Mutating a minibinder against the S1 domain of Finegoldia magna polyribonucleotide nucleotidyltransferase

Target sequence: GEKYLGRVTKIMNFGAFVEILPGKEGLLHISNIAHERTNKVEDVLKENDEIMVKLMDIDDQGKMTLSRK

Starting binder, 86 residues: GRRVTREEAYRELKEIADEYADEFRDYVVNPDVEDELEAEANRRIDEAIERLERSLSRDELEDIVMSIWWDAYVEVKREVREEEER

Predicted complex (target, then binder):
Amino acid sequence: GEKYLGRVTKIMNFGAFVEILPGKEGLLHISNIAHERTNKVEDVLKENDEIMVKLMDIDDQGKMTLSRK
Amino acid sequence: GRRVTREEAYRELKEIADEYADEFRDYVVNPDVEDELEAEANRRIDEAIERLERSLSRDELEDIVMSIWWDAYVEVKREVREEEER
Repeated sequence: GEKYLGRVTKIMNFGAFVEILPGKEGLLHISNIAHERTNKVEDVLKENDEIMVKLMDIDDQGKMTLSRK
Repeated sequence: GRRVTREEAYRELKEIADEYADEFRDYVVNPDVEDELEAEANRRIDEAIERLERSLSRDELEDIVMSIWWDAYVEVKREVREEEER
């Protein structure tokens, strides 16, 4: 997958939504934030953080799955 | 006790998330919103996950929850776009 400098748009209980291109967002699941188990998303990410993410998958509905591992 | 299926878990978690649909929409669209109302939704979802872990893995339950919130997020974004075009 290709890497993007994304911006965290919203923090959720088990992940975050990340804008990787104008108008294009993906899901960064808590299990994909780090090699180590992350206990709480808000402990490691904040809204508007800029983070490097990798595009892992795009499903039939256009949902983009992202990873920081 | 009887094991809950993935479909039953989805329905239970979705019912909880749906109770907070208005609060979730406000969280998505309003940058100043305190997340106390979202925190209450998260607390109820965590309680349900603790029960449902007898039947499904934690990872699977977390995936279900995030699929529900992603669908809700996409719907809110679509609604906002439509309101702007009126």

The site was a mostly hydrophobic strand surface formed by target Met12, Phe17 and Leu27, with Phe14 on an adjoining loop and Lys10, Glu25, His29 and Lys63 nearby. The binder met it mainly through its third helix. Every structure, and every gain or loss in binding, was computed rather than measured.

Trial 1 swapped binder phenylalanine 24 to leucine and glutamate 62 to lysine, giving a much weaker predicted binder. Leu24 lost the ring's contact with target Met12. Lys62 still touched target Phe14 but brought positive charge near target Arg37, so lost packing and repulsion may both have contributed.

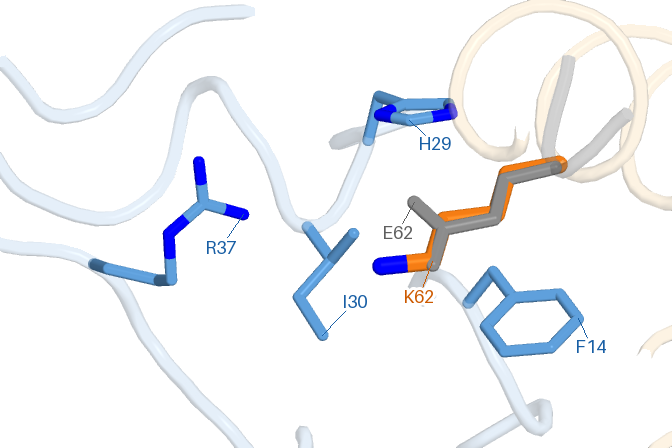
Glutamate 62 to lysine near target Phe14 and Arg37, with the old side chain gray, the new orange and target residues blue. Here and below, any dashes link polar atoms that lie close in one sampled model; the description keeps to bonds found in a majority of the models.

Trial 2 changed arginine 58 to lysine and tryptophan 69 to tyrosine, and predicted affinity fell sharply. Tyr69 kept target Met12 and added Asn13, but its hydroxyl may have suited that greasy spot poorly. Lys58 sat near the like-charged target Arg37.

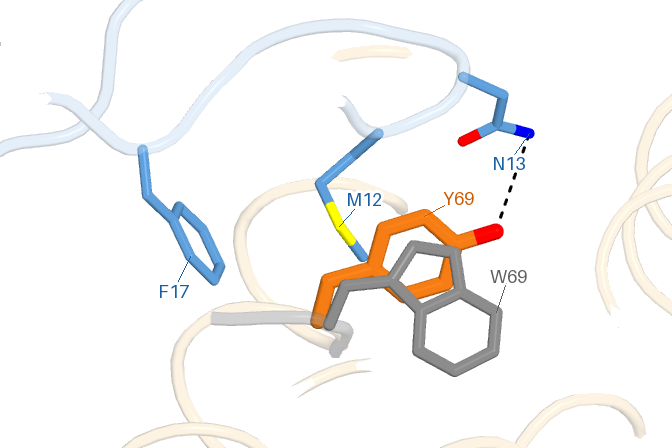
Tryptophan 69 to tyrosine beside target Met12, Asn13 and Phe17.

In trial 3, valine 28 to tryptophan, isoleucine 45 to serine and valine 65 to tyrosine made the binder far less sticky in the model. No reliable pose emerged. Val65 had rested against target Phe14, where tyrosine might have been too bulky.

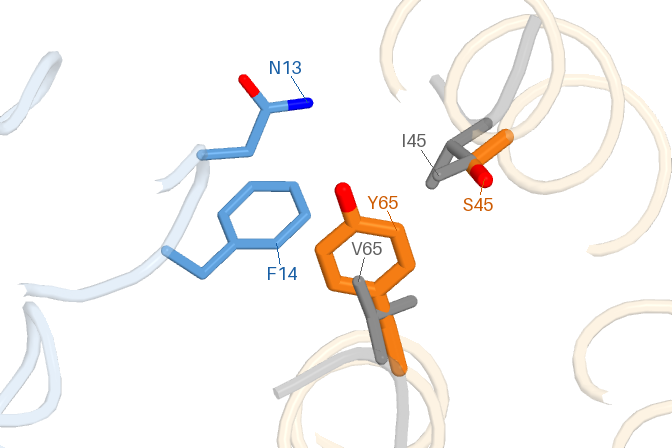
Valine 65 to tyrosine and isoleucine 45 to serine near target Asn13 and Phe14.

Under trial 4's asparagine 42 to tryptophan, glutamate 62 to valine and aspartate 63 to arginine, the predicted interface became much weaker. Trp42 lost asparagine's hydrogen bond to target Asn13. Val62 touched target Phe14 and His29, but removed an acid that may have complemented target Arg37. Arg63, like the aspartate, only grazed target His29.

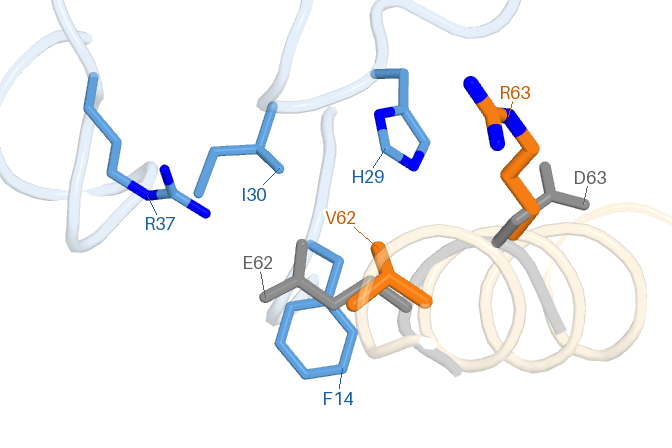
Glutamate 62 to valine and aspartate 63 to arginine near target Phe14, His29 and Arg37.

When it came to glutamate 38 to phenylalanine and tyrosine 73 to methionine in trial 5, predicted binding got worse. Phe38 found no stable contact. Met73 still lay against target Phe17 but could not replace the hydroxyl's hydrogen bonds to target Thr9 and Glu25, the likelier cost.

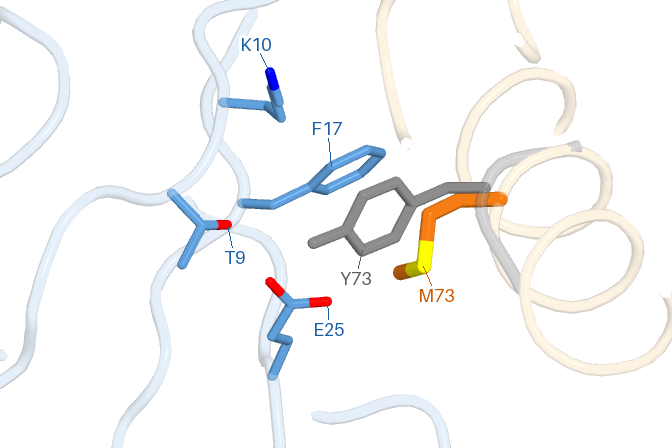
Tyrosine 73 to methionine among target Thr9, Phe17 and Glu25.

Trial 6 swapped valine 28 to glutamate and methionine 66 to glycine, leaving a far weaker predicted binder with no trustworthy pose. Met66 had reached across target Met12, Phe14, Gly15, Phe17, Leu27 and His29. Glycine probably emptied the center of the interface and loosened the helix.

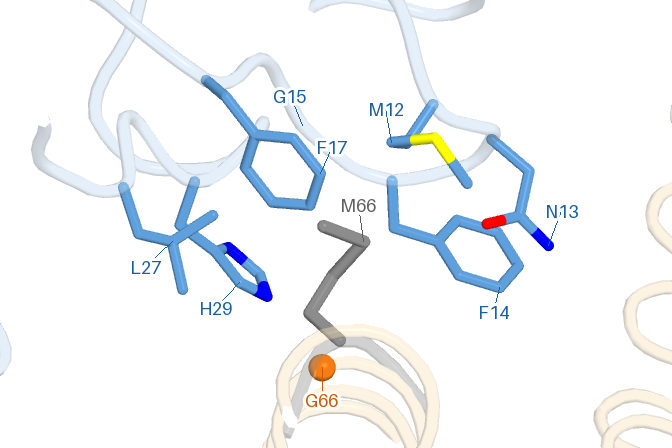
Methionine 66 to glycine, laid onto the earlier pose, near target Met12, Phe14, Phe17 and Leu27.

Trial 7 combined tyrosine 27 to phenylalanine, valine 28 to threonine and glutamate 38 to phenylalanine, and computed affinity went down. Phe27 kept its backbone hydrogen bond to target Lys10 but, lacking a hydroxyl, lost the bond to the backbone of target Ile11. That may have outweighed Phe38's new packing on target Met12.

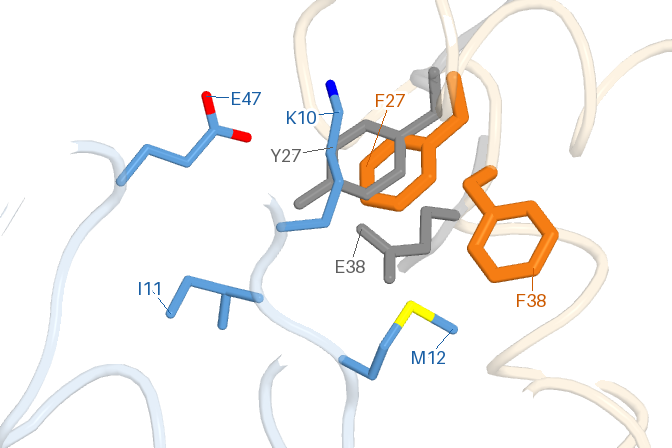
Tyrosine 27 and glutamate 38, each to phenylalanine, near target Lys10, Ile11 and Met12.

In trial 8, valine 28 to asparagine, glutamate 62 to isoleucine and lysine 77 to glycine made the modelled binder much less sticky. The pose was too uncertain to read contacts from, though losing the acid at 62 and putting glycine in a helix were plausible costs.

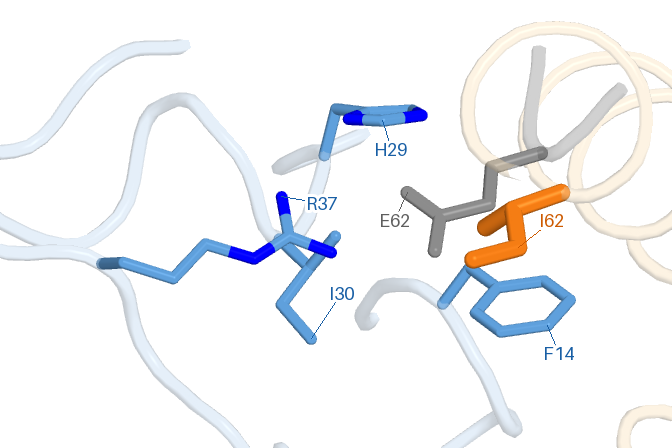
Glutamate 62 to isoleucine, laid onto the earlier pose, near target Phe14, His29 and Arg37.

Under trial 9's phenylalanine 24 to leucine, aspartate 63 to methionine and tryptophan 70 to phenylalanine, the computed interface weakened. Met63 picked up target Leu27 and His29, and Phe70 covered much the same patch as tryptophan. Leu24 again lost target Met12, making it a suspect.

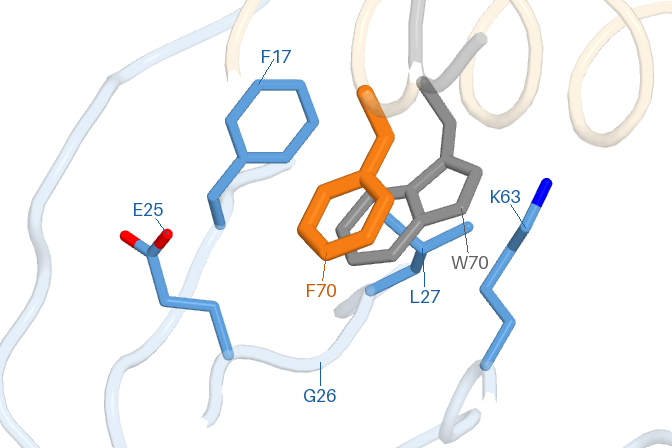
Tryptophan 70 to phenylalanine among target Phe17, Glu25, Leu27 and Lys63.

With aspartate 35 to leucine and aspartate 59 to glutamate in trial 10, predicted binding got better, and this became the running best. Leu35 only brushed target Ile11 and Glu59 made no lasting contact, so direct contacts explained little. The pose shifted, bringing binder Glu38 onto target Met12 and binder Trp70 onto target Leu27, while binder Asn42 lost its hydrogen bond to target Asn13.

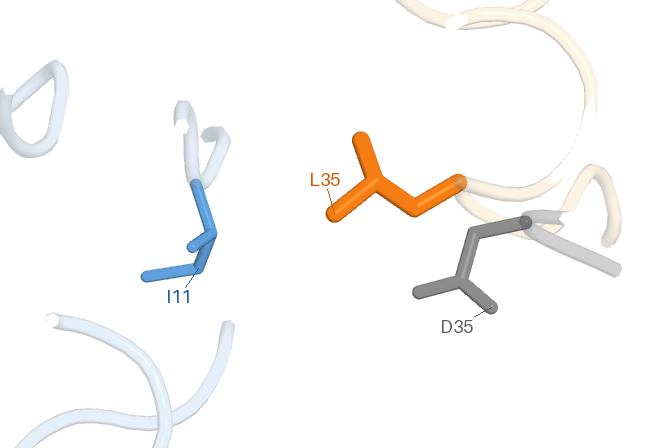
Aspartate 35 to leucine beside target Ile11.

Trial 11 swapped asparagine 42 to serine and tryptophan 69 to valine, producing a much weaker predicted binder that could not be placed reliably. Trp69 had covered target Met12 and Phe14, and valine was probably too short to stand in.

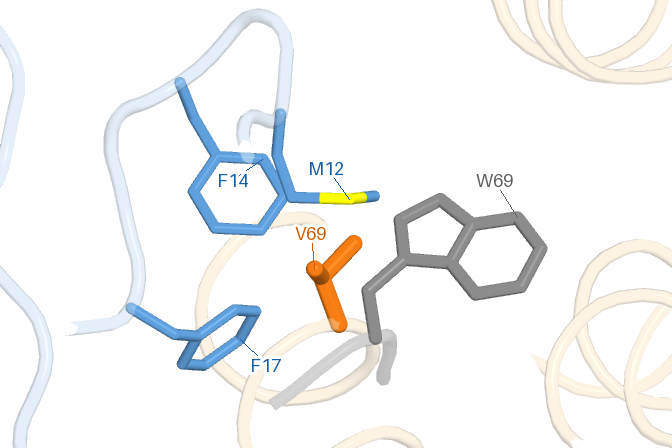
Tryptophan 69 to valine, laid onto the earlier pose, near target Met12, Phe14 and Phe17.

Trial 12 changed glutamate 38 to leucine, tryptophan 69 to phenylalanine and tryptophan 70 to phenylalanine, and predicted affinity rose, so all three were carried forward. Leu38 and Phe69 both lay against target Met12, plausibly giving it more hydrophobic surroundings. Phe70 spanned target Phe17, Glu25, Gly26, Leu27 and Lys63, and binder Phe24 gained target Phe17. No mutation could take sole credit, and Phe70 had also appeared in the weaker trial 9.

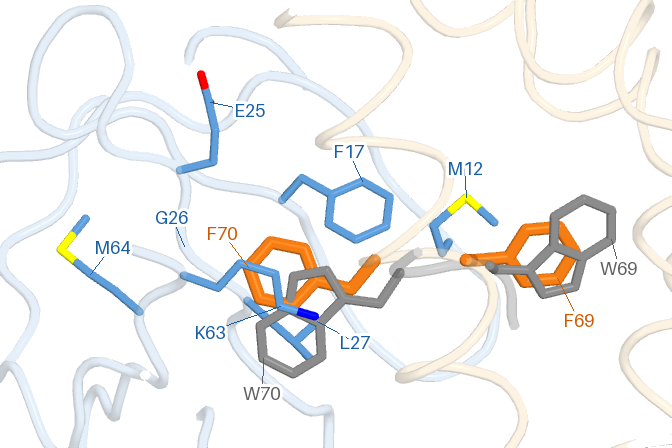
Tryptophans 69 and 70 to phenylalanine near target Met12, Phe17, Leu27 and Lys63.

In trial 13, leucine 38 to lysine, aspartate 46 to asparagine and phenylalanine 70 to tyrosine left the binder far less sticky by prediction. Lys38 gave up target Met12, as a charged side chain might. Tyr70 added hydrogen bonds to the backbone of target Glu25 and Met64, but these did not rescue the combination.

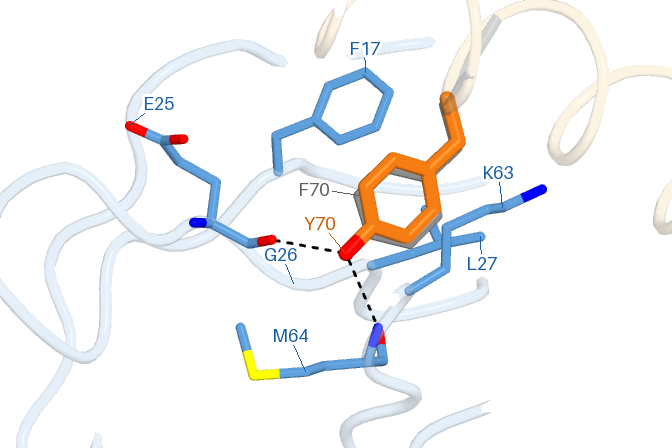
Phenylalanine 70 to tyrosine near target Phe17, Glu25 and Met64.

Under trial 14's asparagine 42 to proline and lysine 77 to histidine, the modelled interface became much weaker. His77 scarcely reached target Glu25, where lysine had packed and offered an opposite charge. Pro42 touched target Asn13 but may have distorted the second helix, since binder Leu38 and Ile49 both lost their target contacts.

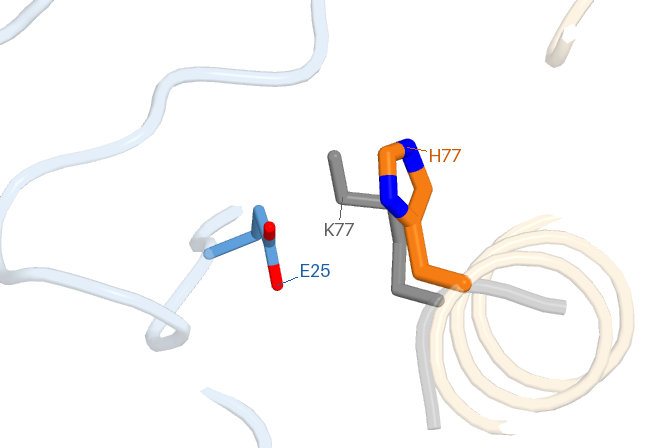
Lysine 77 to histidine beside target Glu25.

As for valine 28 to isoleucine and glutamate 62 to leucine in trial 15, predicted binding got worse. Ile28 gained packing on target Lys10 and Leu62 kept target Phe14, so the contacts did not explain it. Losing the negative charge was again a possible cause.

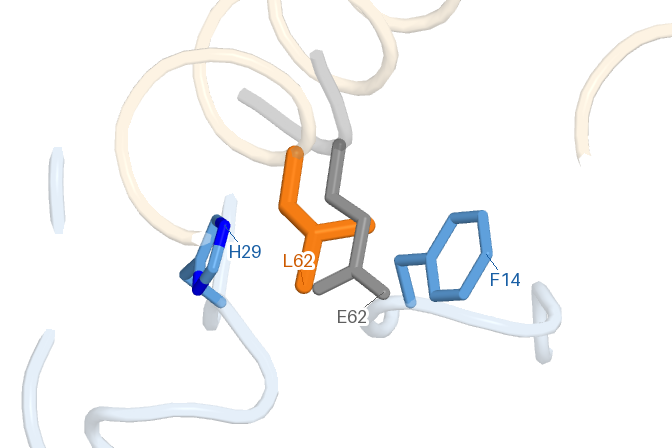
Glutamate 62 to leucine near target Phe14 and His29.

Trial 16 swapped phenylalanine 69 to alanine and aspartate 71 to glutamate, giving a far weaker predicted binder. Ala69 hardly reached target Met12, and the longer Glu71 lost aspartate's salt bridge to target Lys63. Either loss could have mattered.

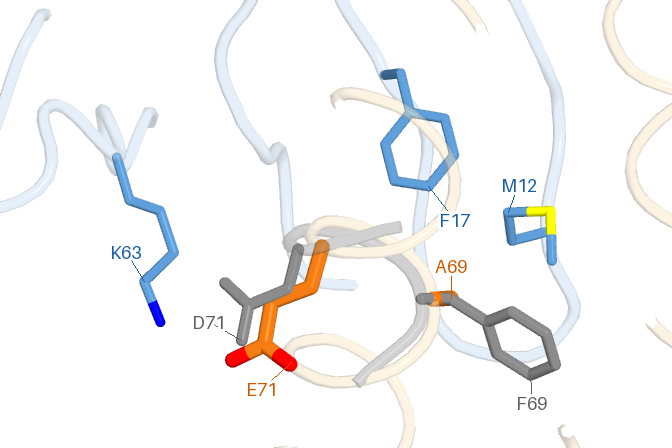
Phenylalanine 69 to alanine and aspartate 71 to glutamate near target Met12, Phe17 and Lys63.

The best design overall came from trial 12 and carried Leu35, Leu38, Glu59, Phe69 and Phe70. It was predicted to bind better than the start, with a confidently modelled interface.

Final sequence: GRRVTREEAYRELKEIADEYADEFRDYVVNPDVELELLAEANRRIDEAIERLERSLSREELEDIVMSIFFDAYVEVKREVREEEER

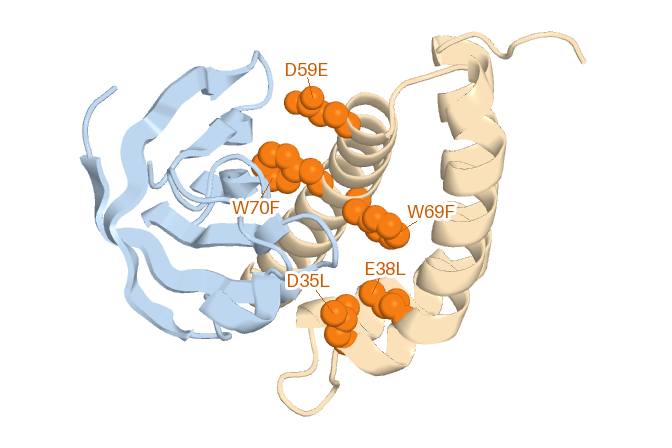
The final complex, with the target pale blue, the binder pale orange and changed side chains as orange spheres.

Because mutations always came in groups, preferences at single positions remained inferences. The predictions favored a hydrophobic center: binder Met66 across the strands, Phe24, Leu38 and Phe69 around target Met12, Ile49 and Val65 against target Phe14, and Phe70 over target Phe17 and Leu27. At the edges, they favored binder Tyr27 hydrogen bonding to the backbone of target Lys10 and Ile11, Tyr73 bonding to target Thr9, Asp71 pairing with target Lys63, Lys77 and Arg81 beside target Glu25, and glutamate at 62.

The predictions disfavored designs that shrank binder positions 24 or 66, put tyrosine or a small residue at 69, removed the hydroxyl at 27 or 73, replaced the acid at 62, placed lysine at 38, or introduced glycine or proline into the helices.